Fitting an antibody to the loops of a cupin-like domain

A protein surface made mostly of loops poses an awkward chemical problem. Its exposed backbone and charged side chains are already well served by water, so a binder has to replace whatever hydrogen bonds it displaces while finding enough nonpolar surface to bury. The site here, on a ChrR Cupin-like domain-containing protein from Bacillales, mixed acids, lysines and aromatic rings with glycine and proline.

The target sequence was: MTRPEIEFTHFEEFEAEQIPGSTKGRTQRVISKDEETGDFVRVSEFPPGVDTSEEGVQVHDYWEELYIIEGSVIDLELNKEFTAGMVASRPPGMKHGPWKSPNGCKMFEVVYYK

The binder was an antibody Fv, and it started as: VH: QVQLVQSGAEVKKPGSSVKVSCKASGGAYRRRVISWVRQAPGQGLEWMGWINPTIQLTNYAQKFQGRVIITADESSNTAYMELNSLKSEDTAVYYCAKLEFEPGLDSRFYNQLALDIWGQGTMVTVSS VL: DIVLTQTPLSLPVSLGDQASISCRSSQSLLYDDGNTYLHWYLQKPGQSPKLLIYKASNRASGVPDRFSGSGSGTDFTLKISRVEAEDLGVYFCSQSLPKYPITFGAGTKLELK

The two are predicted to dock like this:
């Protein structure tokens, strides 16, 4: 199945949904998804005040490219705050989090399986 | 269209081991979590474990812990299930199946969905 | 482990009948993400199981709309509005609640009277 053409469109026109496996109210808006490969692009959001300590350190089996659009997150293992304009590139197996985000955070994310 | 093709039937003696293969072909196969499920004659389905080859993570049902070894070879798109110390009650059809999941916060615990694609099954008979 | 109890274990029908199969879970299958992790499979004679319904009520690709799933929490139902010959076989419910081992119900055999 071919992915649709999407020209410049406000990300808020895409439906917000809870991120699978999240219990702390984190949401995503999936912009584009390849149903055959599982690759996708999303805007995700940490609500203000979120603390994901109970979810523990996370690891993914995919590549993840991230850009913080606004706000910040604190990596509780690294004890470091990351803010708008920062980027991350995470290979499969890279440990990250858990997080807290006192003032909330929005990220643009590209996920792919290479 | 992803397809799972398993190795052929086996007849084994008690105390021996069996290793069943499951080769994936077709479609985009990357990041496939492979689960193993068995079915004794006239019985229901019993989950044995799964493997995520990308992060080399396995999860075994407690009943099989210590007897089952699940491995994968990404270069050949083949998963393997080895069951040791065979007993007559291990006589069953062994299936591999692709576990569908949604990307979530932690791939180690997976937001597990259903087993959407199944292999044809491999009959393993354990008799003296 | 989460135990799934299916009823009935055998369901004799005539073609064209409505059929209803129950699955009860030993604990809620509603996860904190709002999803319900209960699935239905059909195993036709001599074949591998095939996915029919995922997340309680969603039909898998290619599954006719005469199949429907419902329920929440611990009680689930699979309905077939008009049984056809190709629907005969054993129906299994299964759960995949995150962080729990996958388990299956004992199965319900749908067979001709």
């Amino acid at each position: 199945m071919t992915r649709p053409e999407i020209e410049f469109t406000h990300f808020e026109e895409f439906e917000a949904e809870q991120i699978p496996g999240s219990t702390k109210g984190r949401t995503q808006r999936v912009i584009s998804k390849d149903e055959e490969t599982g690759d996708f692009v999303r805007v995700s959001e940490f609500p203000p005040g979120v603390d994901t300590s109970e979810e523990g350190v996370q690891v993914h089996d995919y590549w993840e490219e991230l850009y913080i659009i606004e706000g910040s997150v604190i990596d509780l293992e690294l004890n470091k705050e990351f803010t708008a304009g920062m980027v991350a590139s995470r290979p499969p197996g890279m440990k990250h989090g858990p997080w807290k985000s006192p003032n909330g955070c929005k990220m643009f994310e590209v996920v792919y399986y290479k | 269209q992803v397809q799972l093709v398993q190795s052929g039937a086996e007849v084994k003696k008690p105390g021996s081991s069996v290793k069943v293969s499951c080769k994936a072909s077709g479609g985009a196969y990357r990041r496939r979590v492979i689960s193993w499920v068995r079915q004794a004659p006239g019985q229901g389905l019993e989950w044995m474990g799964w493997i995520n080859p990308t992060i080399q993570l396995t999860n075994y049902a407690q009943k099989f812990q210590g007897r089952v070894i699940i491995t994968a070879d990404e270069s050949s798109n083949t998963a393997y299930m080895e069951l040791n110390s065979l007993k007559s009650e291990d006589t069953a059809v062994y299936y591999c199946a692709k576990l569908e999941f949604e990307p979530g916060l932690d791939s180690r615990f997976y937001n597990q969905l259903a087993l959407d694609i199944w292999g044809q099954g491999t009959m393993v008979t354990v008799s003296s | 482990d989460i135990v799934l109890t299916q009823t009935p274990l055998s369901l004799p029908v005539s073609l064209g009948d409505q059929a209803s199969i129950s699955c009860r879970s030993s604990q809620s299958l509603l996860y904190d993400d709002g999803n319900t992790y209960l699935h239905w499979y059909l195993q036709k004679p001599g074949q591998s199981p095939k996915l029919l319904i995922y997340k309680a009520s969603n039909r898998a690709s290619g599954v006719p709309d005469r199949f429907s799933g419902s329920g929440s929490g611990t009680d689930f139902t699979l309905k077939i509005s008009r049984v056809e010959a190709e629907d005969l076989g054993v129906y299994f419910c299964s759960q995949s609640l995150p962080k729990y081992p996958i388990t299956f119900g004992a199965g319900t055999k749908l067979e001709l009277k």

Binder residues are labelled VH or VL, and numbering runs sequentially along each chain instead of following an antibody scheme. All structures and binding outcomes here were computed, not measured. In each round a script edited the working design, meaning the best so far, and only an improvement replaced it. The starting antibody could not be placed reliably on the target.

Round 1 made VH R31->G and VH R32->D in CDR-H1, and the binder was predicted to underperform the working design. Two positive charges gave way to a flexible glycine and an acid. Neither version settled into a trustworthy pose, so the loss could not be traced to a contact.

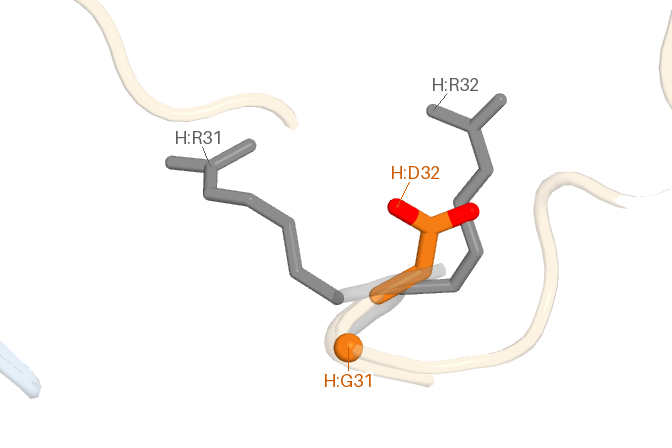
VH R31->G and R32->D, with the old binder laid onto the new pose and no target residue near enough to draw; close-ups show old side chains in gray, new ones in orange and target residues in blue. Here and below, any dashes link polar atoms that lie close in one sampled model; the description keeps to bonds found in a majority of the models.

Round 2 tried VH G104->R in CDR-H3, and predicted affinity declined. Arginine adds bulk and charge and restricts backbone angles that glycine allows. With the pose still uncertain, any of these might have mattered.

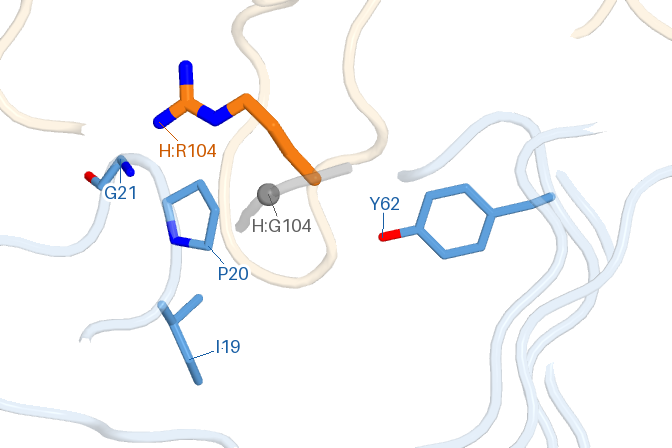
VH G104->R with target I19, P20, G21 and Y62.

With VH P103->R and VH R108->T in round 3, the modelled hold on the target was about the same. The pair moved a positive charge along CDR-H3 and removed a rigid proline. No dependable contacts emerged, and the working design stayed as it was.

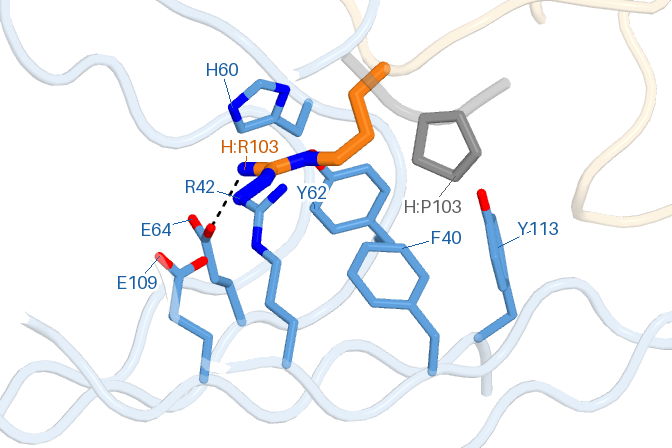
VH P103->R with target residues including F40, H60, Y62, E64 and E109.

Round 4 combined VH S107->K and VH Y110->K, and predicted binding moved downward. Two hydroxyl-bearing residues in CDR-H3, one small and one aromatic, became long cations. The target has plenty of acids, but the extra charge produced no convincing pose.

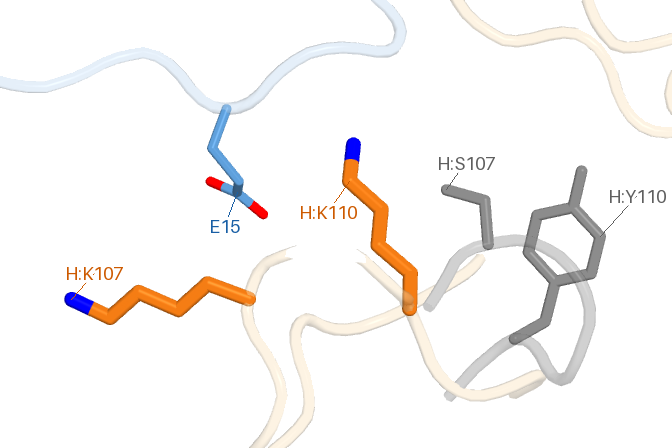
VH S107->K and Y110->K with target E15, the old binder laid onto the new pose.

For VL D33->L in round 5, the computed result was weaker binding. The edit replaced an acid in CDR-L1 with a hydrophobe of similar shape. Such a swap tends to pay when the side chain gets buried, and there was no reliable evidence of that here.

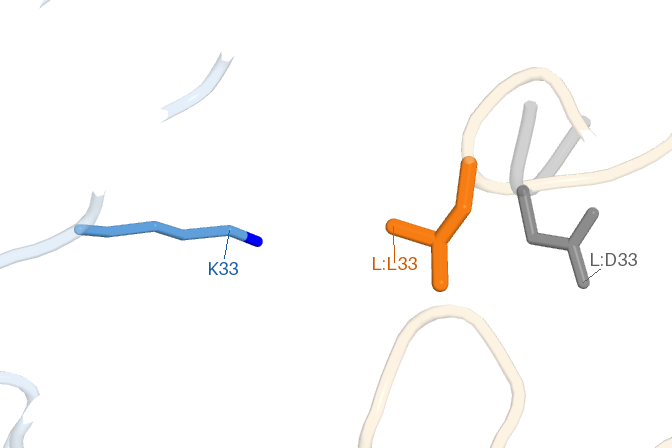
VL D33->L with target K33, the old binder laid onto the new pose.

In round 6, VH A28->N together with VL D33->L reduced predicted binding. Adding a polar amide in CDR-H1 did not rescue the leucine, and the placement remained too uncertain to say what the asparagine did.

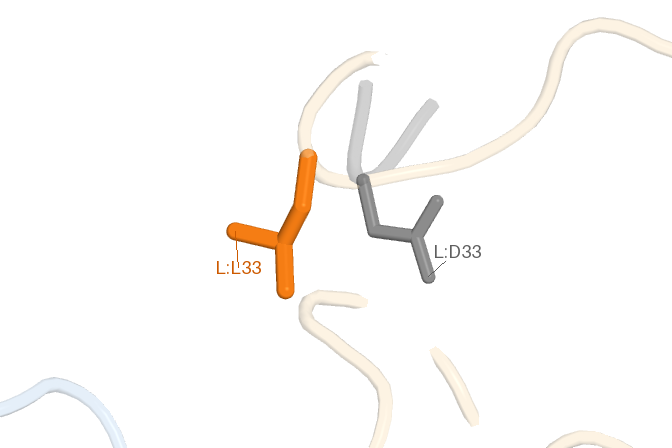
VL D33->L, the old binder laid onto the new pose, with no target residue near enough to draw.

With VH L105->I and VH Y110->R in place for round 7, the binder appeared in the model to fall short of the working design. One edit shifted a hydrophobic branch toward the CDR-H3 backbone, and the other again traded the tyrosine ring for a cation. That shared feature cast suspicion on losing VH Y110, although neither round isolated it or gave usable contacts.

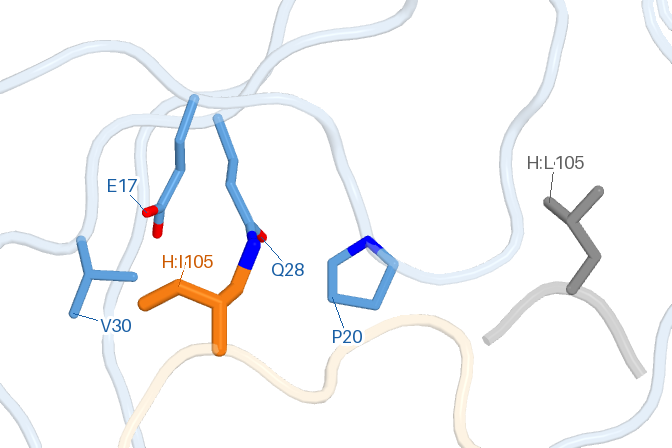
VH L105->I with target E17, P20, Q28 and V30, the old binder laid onto the new pose.

Round 8 paired VH G104->L with VL D33->H, and the affinity prediction showed a decline. CDR-H3 gained a branched hydrophobe while CDR-L1 exchanged its acid for an imidazole. The pose stayed unresolved, leaving no way to divide the blame.

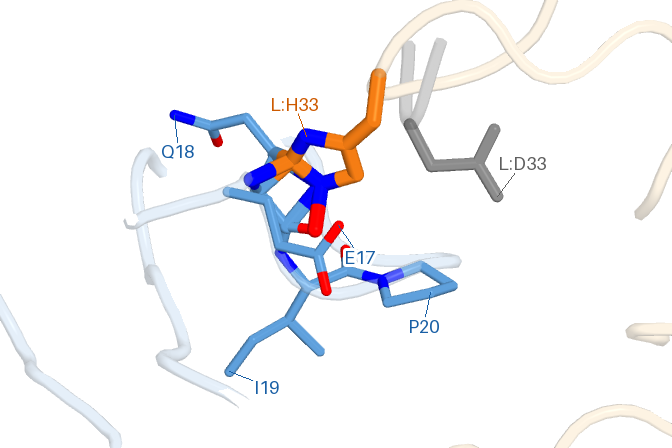
VL D33->H with target E17, Q18, I19 and P20, the old binder laid onto the new pose.

With VL D33->F in round 9, the predicted hold loosened. Leucine and phenylalanine had now each lost out alone at this position, and histidine as part of a pair. The aspartate may have helped through its charge or by shaping the loop, but no contact explained the preference.

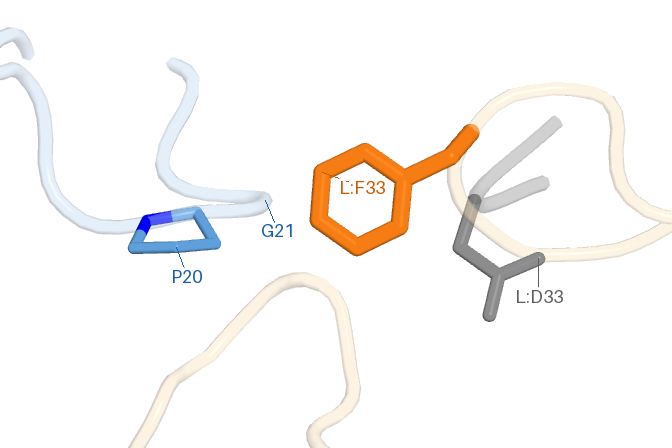
VL D33->F with target P20 and G21, the old binder laid onto the new pose.

Round 10 tested VH S107->R, and the direction of predicted binding was downward. As with the earlier lysine, a long cation had replaced a small residue, this time with no other edit. That hinted at limited room or an unwelcome charge, though the pose was again unreliable. The starting antibody remained the working design.

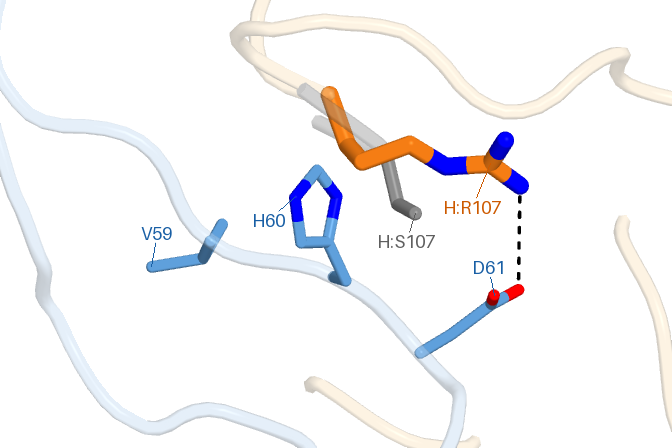
VH S107->R with target V59, H60 and D61.

Round 11 made VH N52->D in CDR-H2 and VH G104->F in CDR-H3, and the computed result was tighter binding. There was now a credible pose. VH F104 lay against target F40 and V111, a natural setting for an aromatic ring, and its backbone hydrogen-bonded to target Y62. VH D52 sat against target D61, bringing two negative charges together, which would ordinarily be a cost. VH R31 formed a salt bridge with that same target acid and may have softened the repulsion. Neither edit could be credited alone, and both entered the working design.

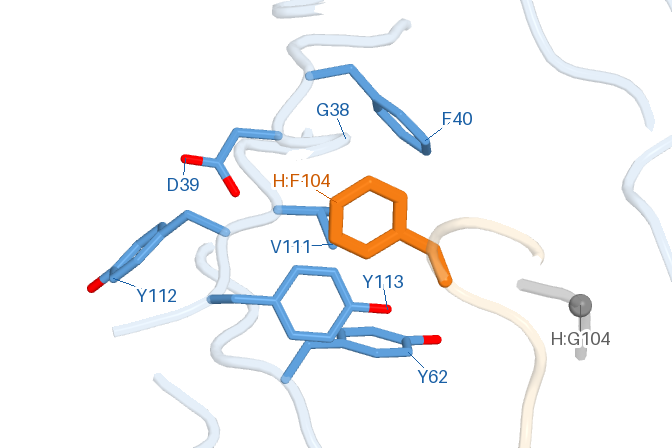
VH G104->F with target residues including F40, Y62, V111 and Y113, the old binder laid onto the new pose.

In round 12, VH R31->L with VH S107->N reduced predicted binding. Besides resting against target D61 and pairing with its charge, VH R31 had hydrogen-bonded to target Y113, and leucine could supply neither polar interaction. VH S107 had held the backbone of target V59 through both its own backbone and its hydroxyl, a close approach that a larger asparagine might disturb. The variant had no dependable pose, so these explanations remained inferences.

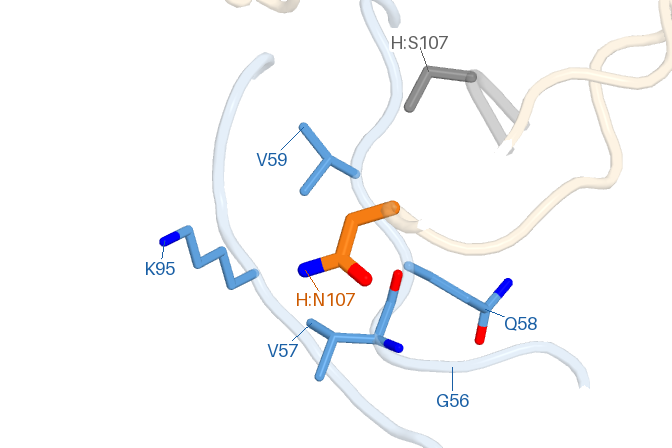
VH S107->N with target G56, V57, Q58, V59 and K95, the variant laid onto the earlier design's pose.

With VH R31->N and VH F104->G in round 13, the binder was predicted to underperform the working design by a wide margin. Asparagine is too short and neutral to reproduce the salt bridge to target D61, and glycine left no ring to meet target F40 and V111. The pose became uncertain, and with two anchors changed together, the cost of each was unknown.

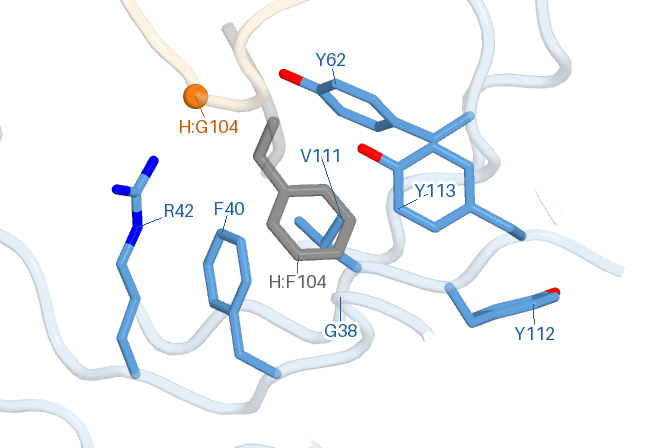
VH F104->G with target residues including F40, R42, Y62, V111 and Y113.

Round 14 brought VH R30->N and VH F104->R, and predicted affinity declined steeply. VH R30 had donated a hydrogen bond to the backbone of target E36, which a shorter side chain might not reach. The other edit put a charge where a ring had met nonpolar residues. Either could have contributed, and the variant could not be placed with confidence.

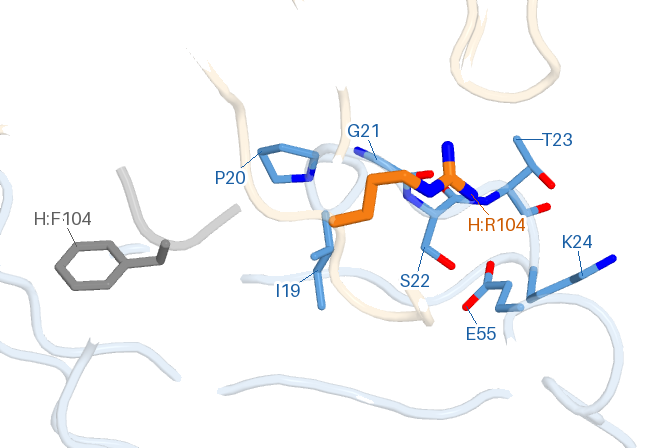
VH F104->R with target residues including P20, G21, S22, T23 and E55, the variant laid onto the earlier design's pose.

With VH R31->I and VH F104->H in round 15, the modelled hold loosened greatly. Histidine kept a ring, but a more polar one, probably less suited to target F40 and V111. Isoleucine could not pair with target D61, and no clear pose survived. Every replacement of VH R31 had accompanied a loss, though always alongside another edit. The round 11 design stayed in place.

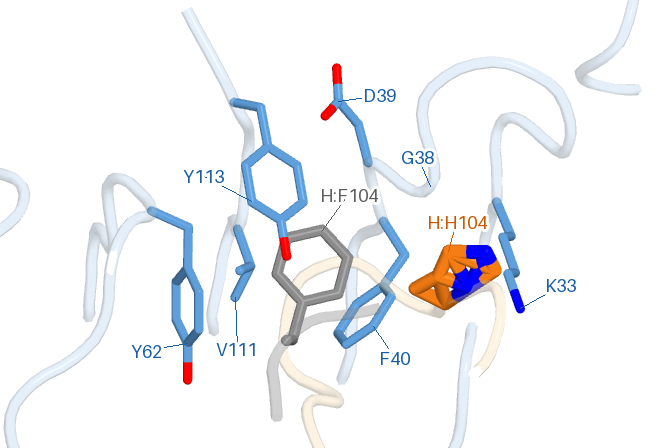
VH F104->H with target residues including K33, F40, Y62, V111 and Y113, the variant laid onto the earlier design's pose.

Round 16 combined VH L57->I in CDR-H2 with VH S107->A, and predicted binding moved upward. VH L57 had made no consistent contact, whereas the isoleucine nestled against target V59, one branched hydrophobe on another. VH A107 gave up the serine's side-chain hydrogen bond but kept the backbone-to-backbone bond with target V59. The hydroxyl therefore seemed dispensable, and given the results with lysine, arginine and asparagine, smallness may have mattered more. Both edits were carried forward, with their separate shares unknown.

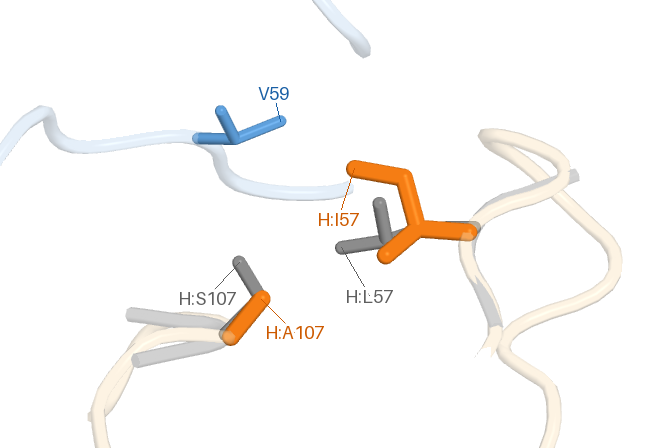
VH S107->A and L57->I with target V59.

For VH F104->G in round 17, the computed result was far tighter binding, and it became the working design. After round 16 the phenylalanine had been lying against target P20, Q28, V30, K33 and F40, no longer touching target V111 or bonding to target Y62. With glycine, the backbone hydrogen-bonded to both target Y62 and Y113. Removing the ring plausibly let the loop seat more closely, and the gain came despite losing the salt bridge between VH R31 and target D61.

The same edit had been part of a large loss in round 13, but that variant also replaced VH R31 and lacked the round 16 edits. Phenylalanine may have helped in one arrangement and obstructed another, or it may simply have ridden along with VH N52->D in round 11.

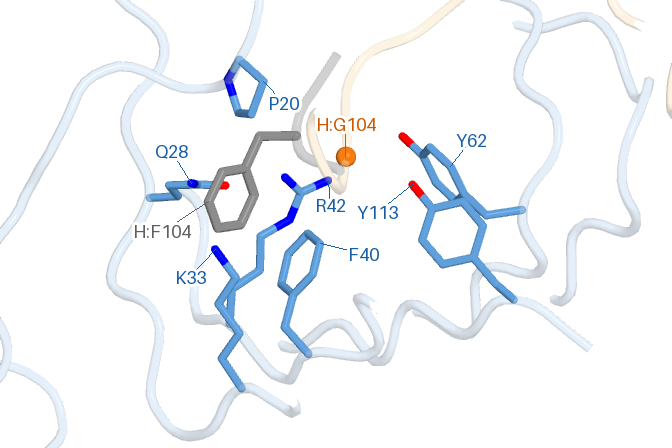
VH F104->G with target P20, Q28, K33, F40, R42, Y62 and Y113.

The round 17 design was the best overall, with a confidently modelled interface and far better predicted binding than the start. It differed from the starting antibody only by VH N52->D, L57->I and S107->A.

Its sequence was: VH: QVQLVQSGAEVKKPGSSVKVSCKASGGAYRRRVISWVRQAPGQGLEWMGWIDPTIQITNYAQKFQGRVIITADESSNTAYMELNSLKSEDTAVYYCAKLEFEPGLDARFYNQLALDIWGQGTMVTVSS VL: DIVLTQTPLSLPVSLGDQASISCRSSQSLLYDDGNTYLHWYLQKPGQSPKLLIYKASNRASGVPDRFSGSGSGTDFTLKISRVEAEDLGVYFCSQSLPKYPITFGAGTKLELK

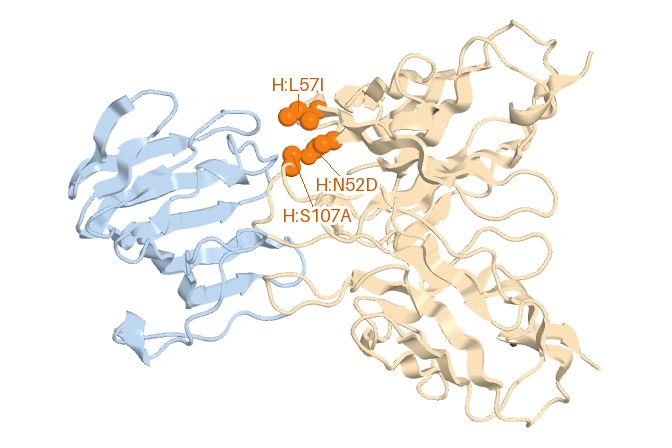
The whole final complex, with the target in pale blue, the binder in pale orange and side chains that differ from the start as orange spheres.

For this target, the predictions favored a CDR-H3 that brought its backbone close: glycine at VH 104 to bond with target Y62 and Y113, and a small residue at VH 107 to pair with the backbone of target V59. Nonpolar side chains flanked those bonds, with VH F101 on target G38 and Y113, VH P103 on target K33, G38 and F40, VH L105 on target P20, and VH F109 on target G21, S22 and E55. VH R108 supplied a salt bridge to target E55, and VH Y110 a hydrogen bond to target D61. Most of these residues were never varied alone, so their roles rested on the modelled structure.

In CDR-H2, the predictions favored compact, branched side chains along the same target loop, with VH I57 on target V59 and VH T54 and I55 around target D61 and P92. VH D52 was retained, but its closeness to target D61 was no argument for pairing like charges. At the edges, VH Y29 met target T37, and VL Y31 and D32 met target T23.

The predictions argued against bulk at VH 104 once the neighboring contacts were established, larger side chains at VH 107, and hydrophobes at VL 33. Less firmly, since the edits came in pairs, they discouraged removing the CDR-H1 arginines or replacing VH Y110 with a cation. What they favored was close backbone pairing, with nonpolar packing around it.